User: The target is the DNA transformation protein from Amaricoccus, possibly a single domain of it.

Target sequence: MLGGMAKARPEILDYYAELFEPLGVVEARRLFGGWQLLLDGRGFAFVISDVLYFRTDPPLRSELEGEGSRPFAYSRKDGREISTKLMSAPEADVDDPDALRAWAVRALAVG

Starting binder: SEEFFFLDFMSEEELIEFLIAMAELFENPKDFIEILKEIREKLGPERFEKVLKEFIKRYKKEIEEEEAESQ

Model: All structures and binding outcomes here are computed predictions, not experimental measurements.

User: How would you rate F4Y+E27D as a change to the binder?

Model: Harmful, the prediction suggests. In the starting design, binder Phe4 rests against target Arg76 and Ile82, while binder Glu27 forms a salt bridge with Arg61 and a backbone hydrogen bond with Ser83. The candidate cannot be placed reliably, so its contacts cannot show whether the added hydroxyl or the shorter acid is responsible.

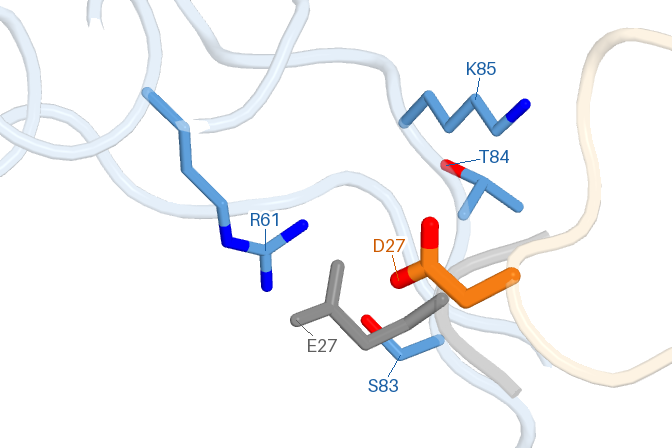
E27D beside target Arg61, Ser83, Thr84 and Lys85, with the old side chain gray, the new one orange and target residues blue. Only one of the repeated predictions is pictured each time, with dashes for its possible hydrogen bonds; the text follows the consensus of the predictions, so the two can differ.

User: Does the E24D+E66Q candidate hold onto the target as well as before?

Model: Yes, about as well, by prediction. Binder Asp24 keeps the hydrogen bond to target Lys85 and adds a salt bridge with Arg55, and binder Gln66 grazes Arg42. Losses elsewhere, including binder Phe26 against target Tyr74, may cancel the gains. The starting design remains the template for further substitutions.

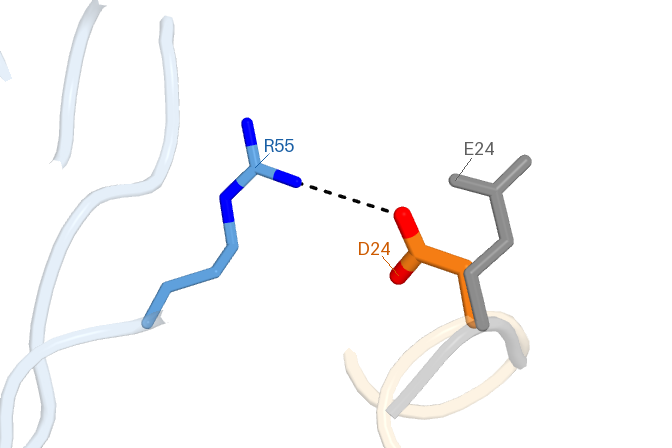
E24D with target Arg55.

User: Does E3P+E34Y sacrifice binding strength?

Model: No, predicted strength improves, and this becomes the template. Binder Pro3 gives up a backbone hydrogen bond with target Lys77. In the binder's third helix, Tyr34 trades a salt bridge with target Arg76 for packing against Arg76 and Ile82, and binder Glu38 now pairs with Lys77. An aromatic ring plausibly suits this patch, covering both an arginine and a nonpolar side chain, though Pro3 may contribute.

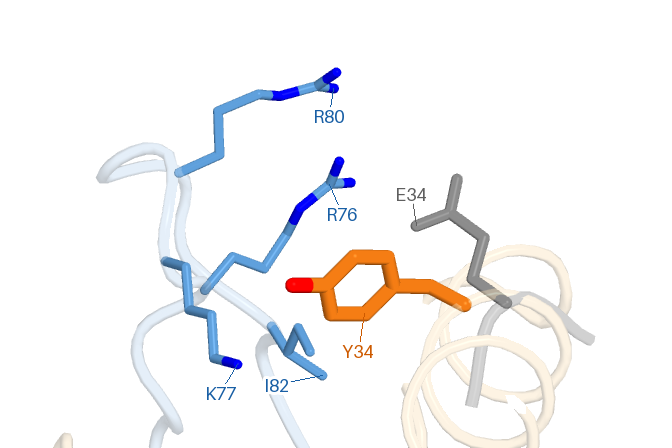
E34Y with target Arg76, Lys77, Arg80 and Ile82.

User: Would one expect L25Q+F26W to bind less well than the template?

Model: Yes, weaker binding is expected. In the loop after the binder's second helix, Leu25 lies against target Phe46 and Leu86. Gln25 keeps Leu86 and the backbone bond with Lys85 but loses Phe46, while binder Trp26 touches the same residues as Phe26. A polar amide probably suits this greasy patch poorly.

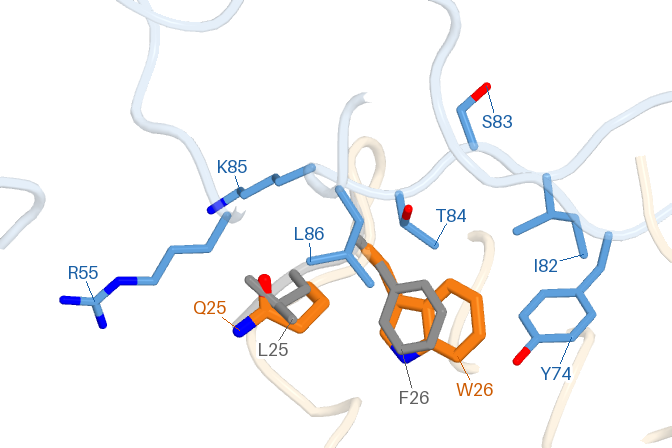
L25Q+F26W with target Arg55, Tyr74, Ile82, Lys85 and Leu86.

User: How does E2D+E66D rate?

Model: Very harmful, according to the prediction. Binder Glu2 lies against target Phe72, and binder Glu66 brushes Arg42. Neither aspartate keeps a steady contact. The charges are unchanged, so lost reach may matter, although such modest contacts hardly explain so large a drop.

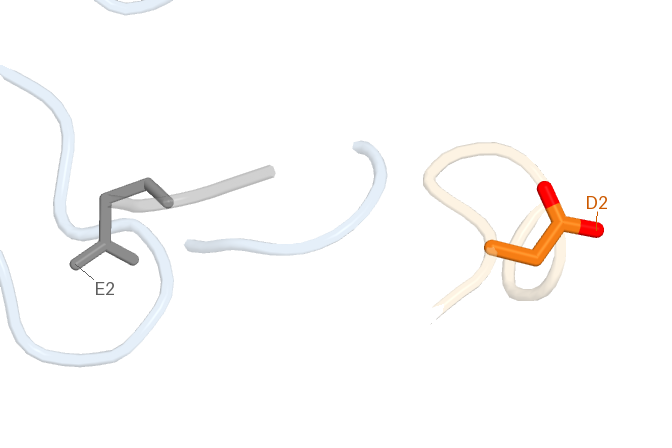
E2D, with the old binder laid onto the new pose and no target residue near enough to draw.

User: Does F4Y+E66V keep its grip on the target?

Model: No, its predicted grip is far weaker, and no dependable pose emerges. In the template, binder Phe4 sits against target Tyr74, and Glu66 only skims Arg42. F4Y again accompanies an uncertain pose, which casts suspicion on the hydroxyl without isolating it.

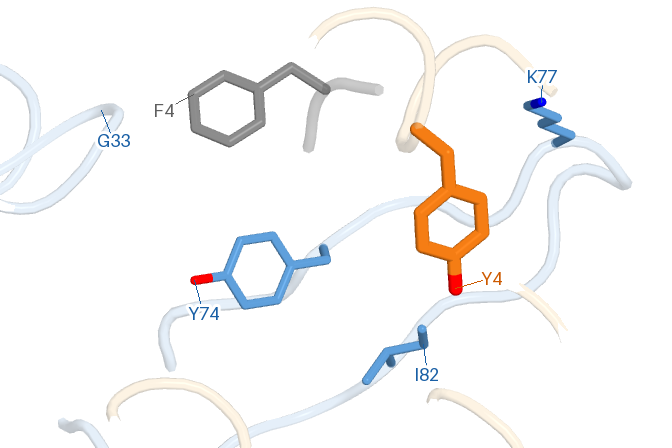
F4Y, laid onto the earlier design's pose, with target Gly33, Tyr74, Lys77 and Ile82.

User: Is any strength lost with E27N+E62Y?

Model: Yes, a great deal, as modelled. Binder Asn27 loses the Arg61 salt bridge and the Ser83 backbone bond, touching only target Lys85. Binder Tyr62 loses a slight contact with Arg29. The pose shifts, and binder Met10 leaves target Phe32. The loop around position 27 may help hold the whole binder in register.

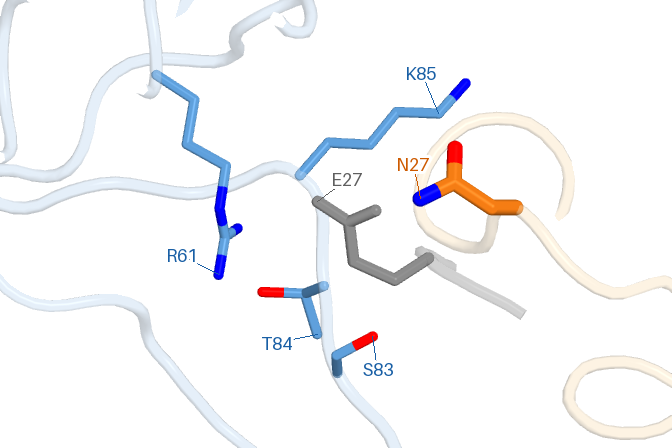
E27N with target Arg61, Ser83, Thr84 and Lys85.

User: Should E17I+I35V be expected to bind less well?

Model: No, better binding is expected, and both substitutions enter the template. Binder Ile17 grazes target Arg30 and Leu31 just as Glu17 does, and binder Val35 touches Ile82 more lightly than Ile35. These contacts do not explain the gain.

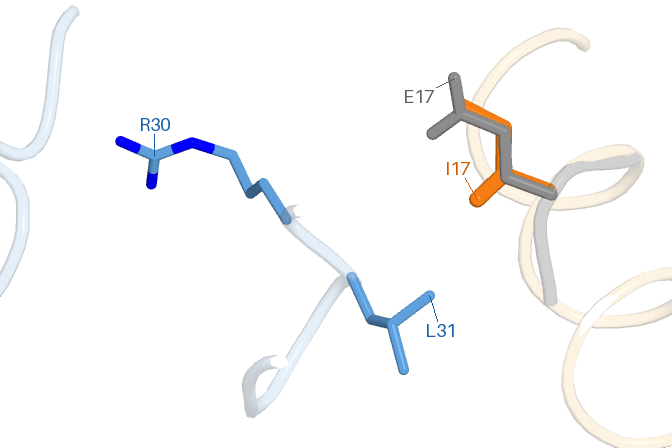
E17I with target Arg30 and Leu31.

User: What is your rating of E2I+F4L?

Model: Beneficial, by prediction, making this the new template. Binder Ile2 keeps target Phe72 and adds Tyr74, while binder Leu4 keeps Tyr74 but lets go of Ile82. Their backbone hydrogen bonds with the target strand at Ala73 and Ser75 persist. A nonpolar side chain at position 2 probably suits these aromatic neighbors better than an acid, and position 4 evidently needs no ring.

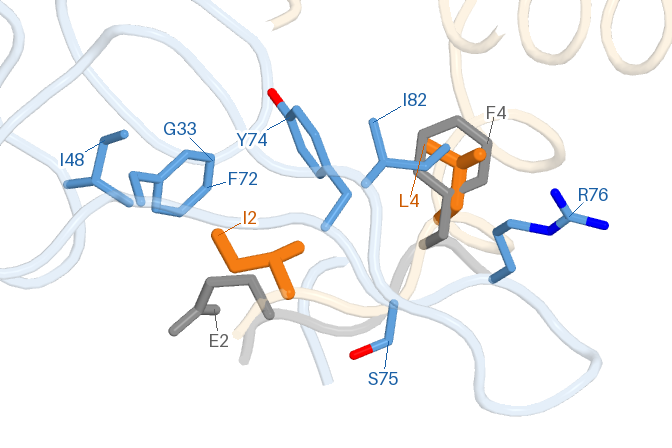
E2I+F4L with target Ile48, Phe72, Tyr74, Ser75 and Ile82.

User: Does L25M+S70D hold on as well as the template?

Model: No, it is predicted to hold less well. Binder Met25 keeps target Phe46 but exchanges Leu86 for Arg55. Binder Asp70, near the chain's end, gains a salt bridge with Arg42 where serine has no steady contact. That apparently cannot make up for losing leucine's fit against both nonpolar residues.

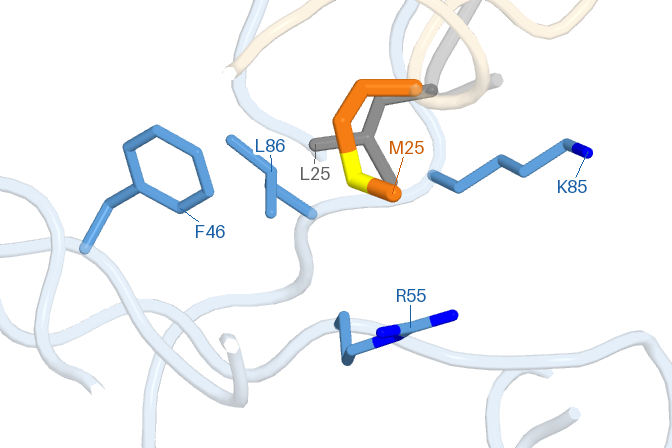
L25M with target Phe46, Arg55, Lys85 and Leu86.

User: Does A21T+Y34D cost binding strength?

Model: Yes, the computed loss is large. Binder Thr21 still meets target Leu31 and Phe46, but neighboring Met22 loses Phe46. Binder Asp34 abandons Arg76 and Ile82 for a salt bridge with Arg80. Crowding at position 21, loss of the ring at 34, or both could be responsible.

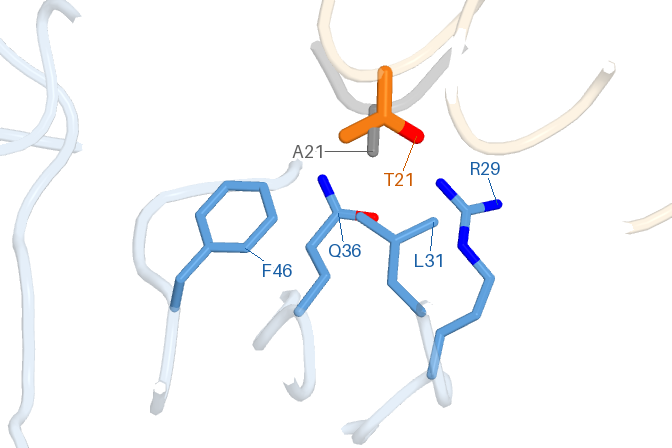
A21T with target Arg29, Leu31, Gln36 and Phe46.

User: Would you anticipate weaker binding from L25H+D31A?

Model: Yes, weaker binding is predicted. Binder His25 retains target Phe46 and Leu86 and adds Arg55, but the Glu24 hydrogen bond to target Lys85 and the Glu27 salt bridge to target Arg61 disappear. Binder Ala31 scarcely reaches Ile82, which Asp31 rests against. Histidine may unsettle the loop, or the smaller residue at 31 may be the cost.

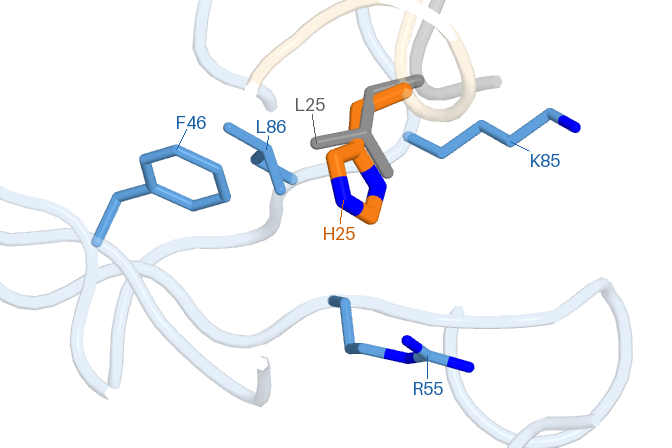
L25H with target Phe46, Arg55, Lys85 and Leu86.

User: How would you judge S1F+M10L?

Model: Harmful, as modelled. Binder Phe1 lies against target Ala73, Ser75 and Glu81 but cannot make serine's side-chain hydrogen bond to Ser75. Binder Leu10 keeps methionine's contact with Phe32. Binder Glu62 also loses the salt bridge it makes with target Arg29 in this template. The lost polar contacts may outweigh the added packing.

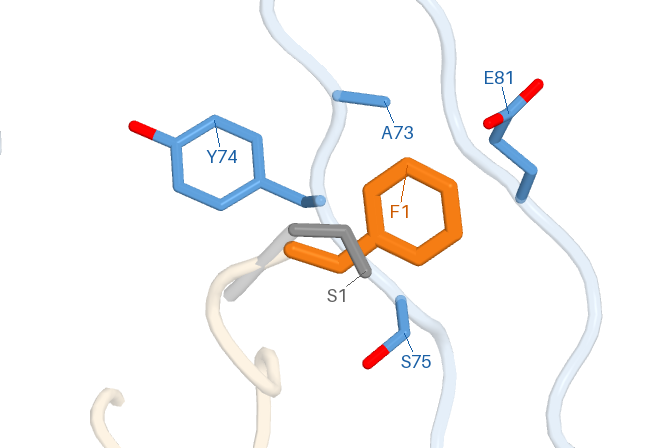
S1F with target Ala73, Tyr74, Ser75 and Glu81.

User: Does I20V+E62D hold the target as firmly?

Model: No, the modelled hold is weaker. Both substitutions shorten binder side chains near target Arg29: Val20 loses a glancing contact, and Asp62 loses the salt bridge. From the fourth helix, the acid seems to need glutamate's length to reach.

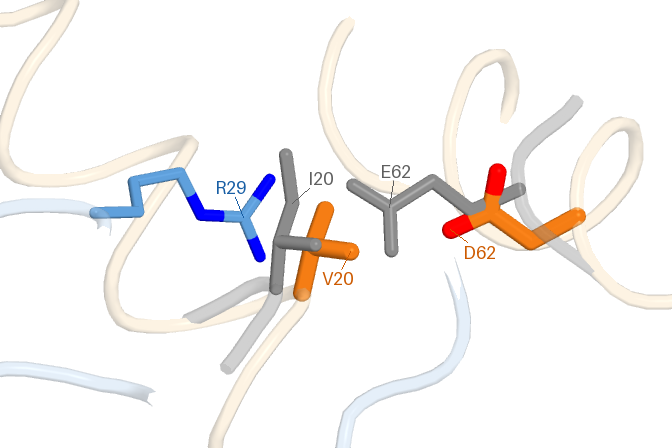
I20V+E62D with target Arg29.

User: Does S1E+I17E give up strength?

Model: Yes, predicted strength falls sharply. Binder Glu1 loses the Ser75 hydrogen bond and sits near target Glu81, where like charges should repel. Binder Glu17 replaces isoleucine's packing against Arg29 with a salt bridge. Repulsion is a plausible cause, but the return to glutamate at 17 also undoes part of an earlier gainful pair.

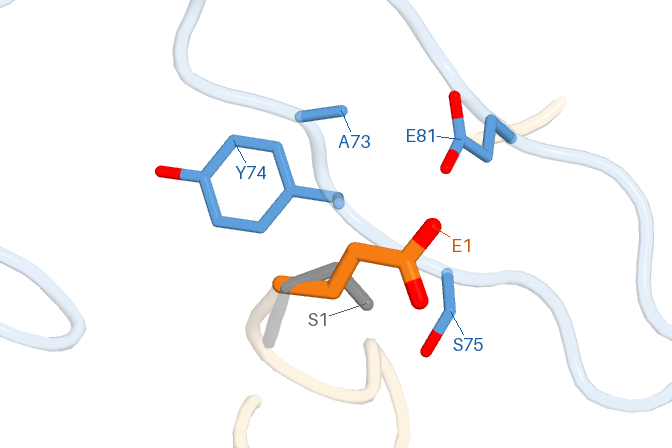
S1E with target Ala73, Tyr74, Ser75 and Glu81.

User: Would F18H+A21Y be expected to fall short of the template?

Model: Yes, much weaker binding is expected. Binder His18 leaves target Tyr74 for Leu31 and Phe32. Binder Tyr21 gains a hydrogen bond to Arg29 but loses Phe46, as does Met22, and Met10 loses Phe32. A large ring in place of alanine probably pushes the second helix off its nonpolar seat.

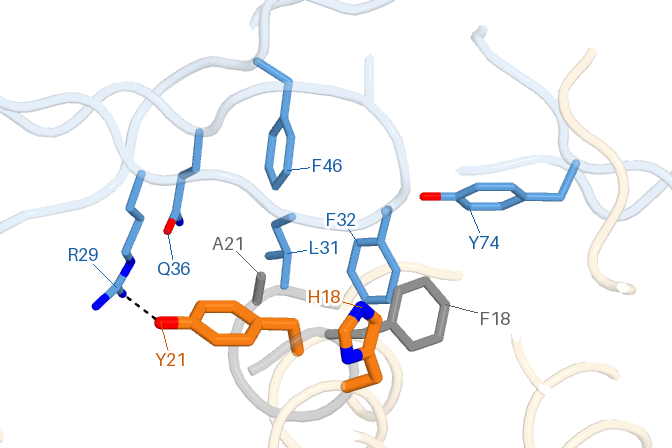
F18H+A21Y with target Arg29, Leu31, Phe32, Phe46 and Tyr74.

User: How do you rate E14K+E62G?

Model: Very harmful, the prediction indicates. Binder Lys14 loses a faint contact with target Phe32, and binder Gly62 removes the Arg29 salt bridge. Glycine may also loosen its helix, and the shift toward positive charge may sit badly with a target face rich in arginine and lysine.

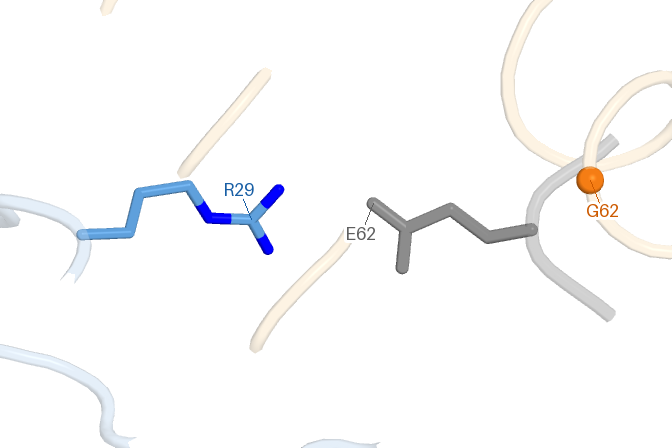
E62G with target Arg29.

User: Does E27V+E66Q stay on the target as well as the template does?

Model: Yes, and better still, by prediction, so it becomes the template. Binder Val27 gives up the Arg61 salt bridge but keeps the Ser83 backbone bond and lies against Ser83, Thr84 and Lys85. Binder Gln66 settles against target Arg42, whereas Glu66 only brushes Gly41. The salt bridge thus looks dispensable, and valine's liking for extended backbone may favor pairing with the target, which Asn27 does not maintain. Either substitution could supply the gain.

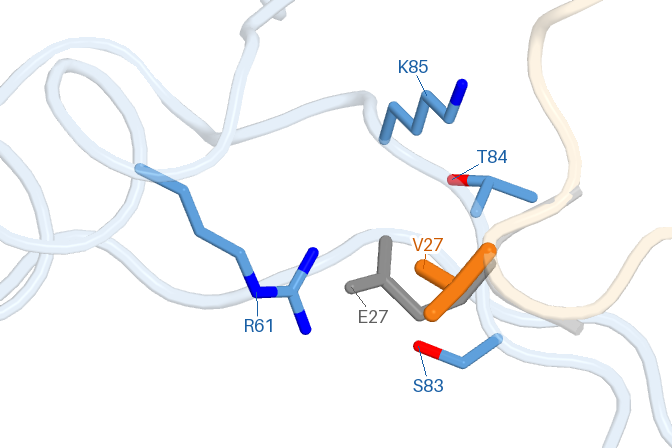
E27V with target Arg61, Ser83, Thr84 and Lys85.

User: Which design is best overall?

Model: The one carrying E2I+E3P+F4L+E17I+E27V+E34Y+I35V+E66Q. It is predicted to bind far better than the start, with a confidently modelled interface.

Its sequence: SIPLFFLDFMSEEELIIFLIAMAELFVNPKDFIYVLKEIREKLGPERFEKVLKEFIKRYKKEIEEQEAESQ

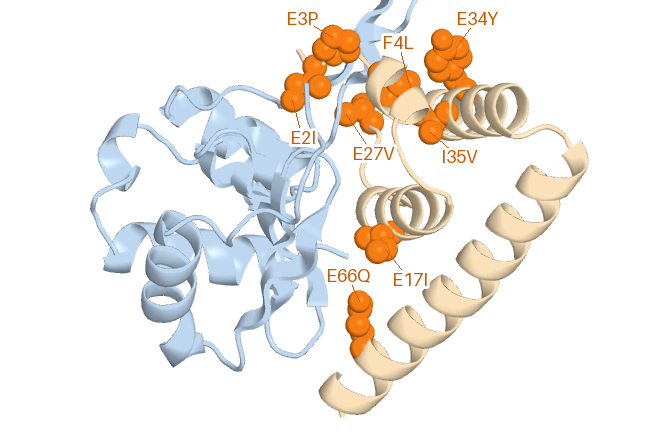
The whole final complex, with the target pale blue, the binder pale orange and side chains that differ from the start as orange spheres.

User: What does this target want from a binder?

Model: The predictions favor nonpolar packing held in place by backbone hydrogen bonds, though paired substitutions leave individual credit uncertain. Binder Ile2 and Leu4 pair with the target strand at Ala73 and Ser75 and cover Phe72 and Tyr74. Binder Leu25 and Val27 pair with target Lys85 and Ser83.

Between these anchors, binder Phe6, Phe9 and Met10 gather around target Phe32, and Phe18 and Phe26 meet target Tyr74. The patch formed by target Leu31, Phe46 and Leu86 favors a small residue at binder position 21, alongside Met22 and Leu25. An aromatic at 34 suits target Arg76 and Ile82. At the edges, the predictions favor a small polar residue at 1, isoleucine at 17 and a glutamate at 62 that reaches target Arg29.

They disfavor tyrosine at 4, anything tried larger than alanine at 21, replacing Leu25, short polar residues at 27 and an acid beside target Glu81. Despite the target's many positive charges, a new salt bridge is no guarantee of better predicted binding, especially when nonpolar packing is lost along the way.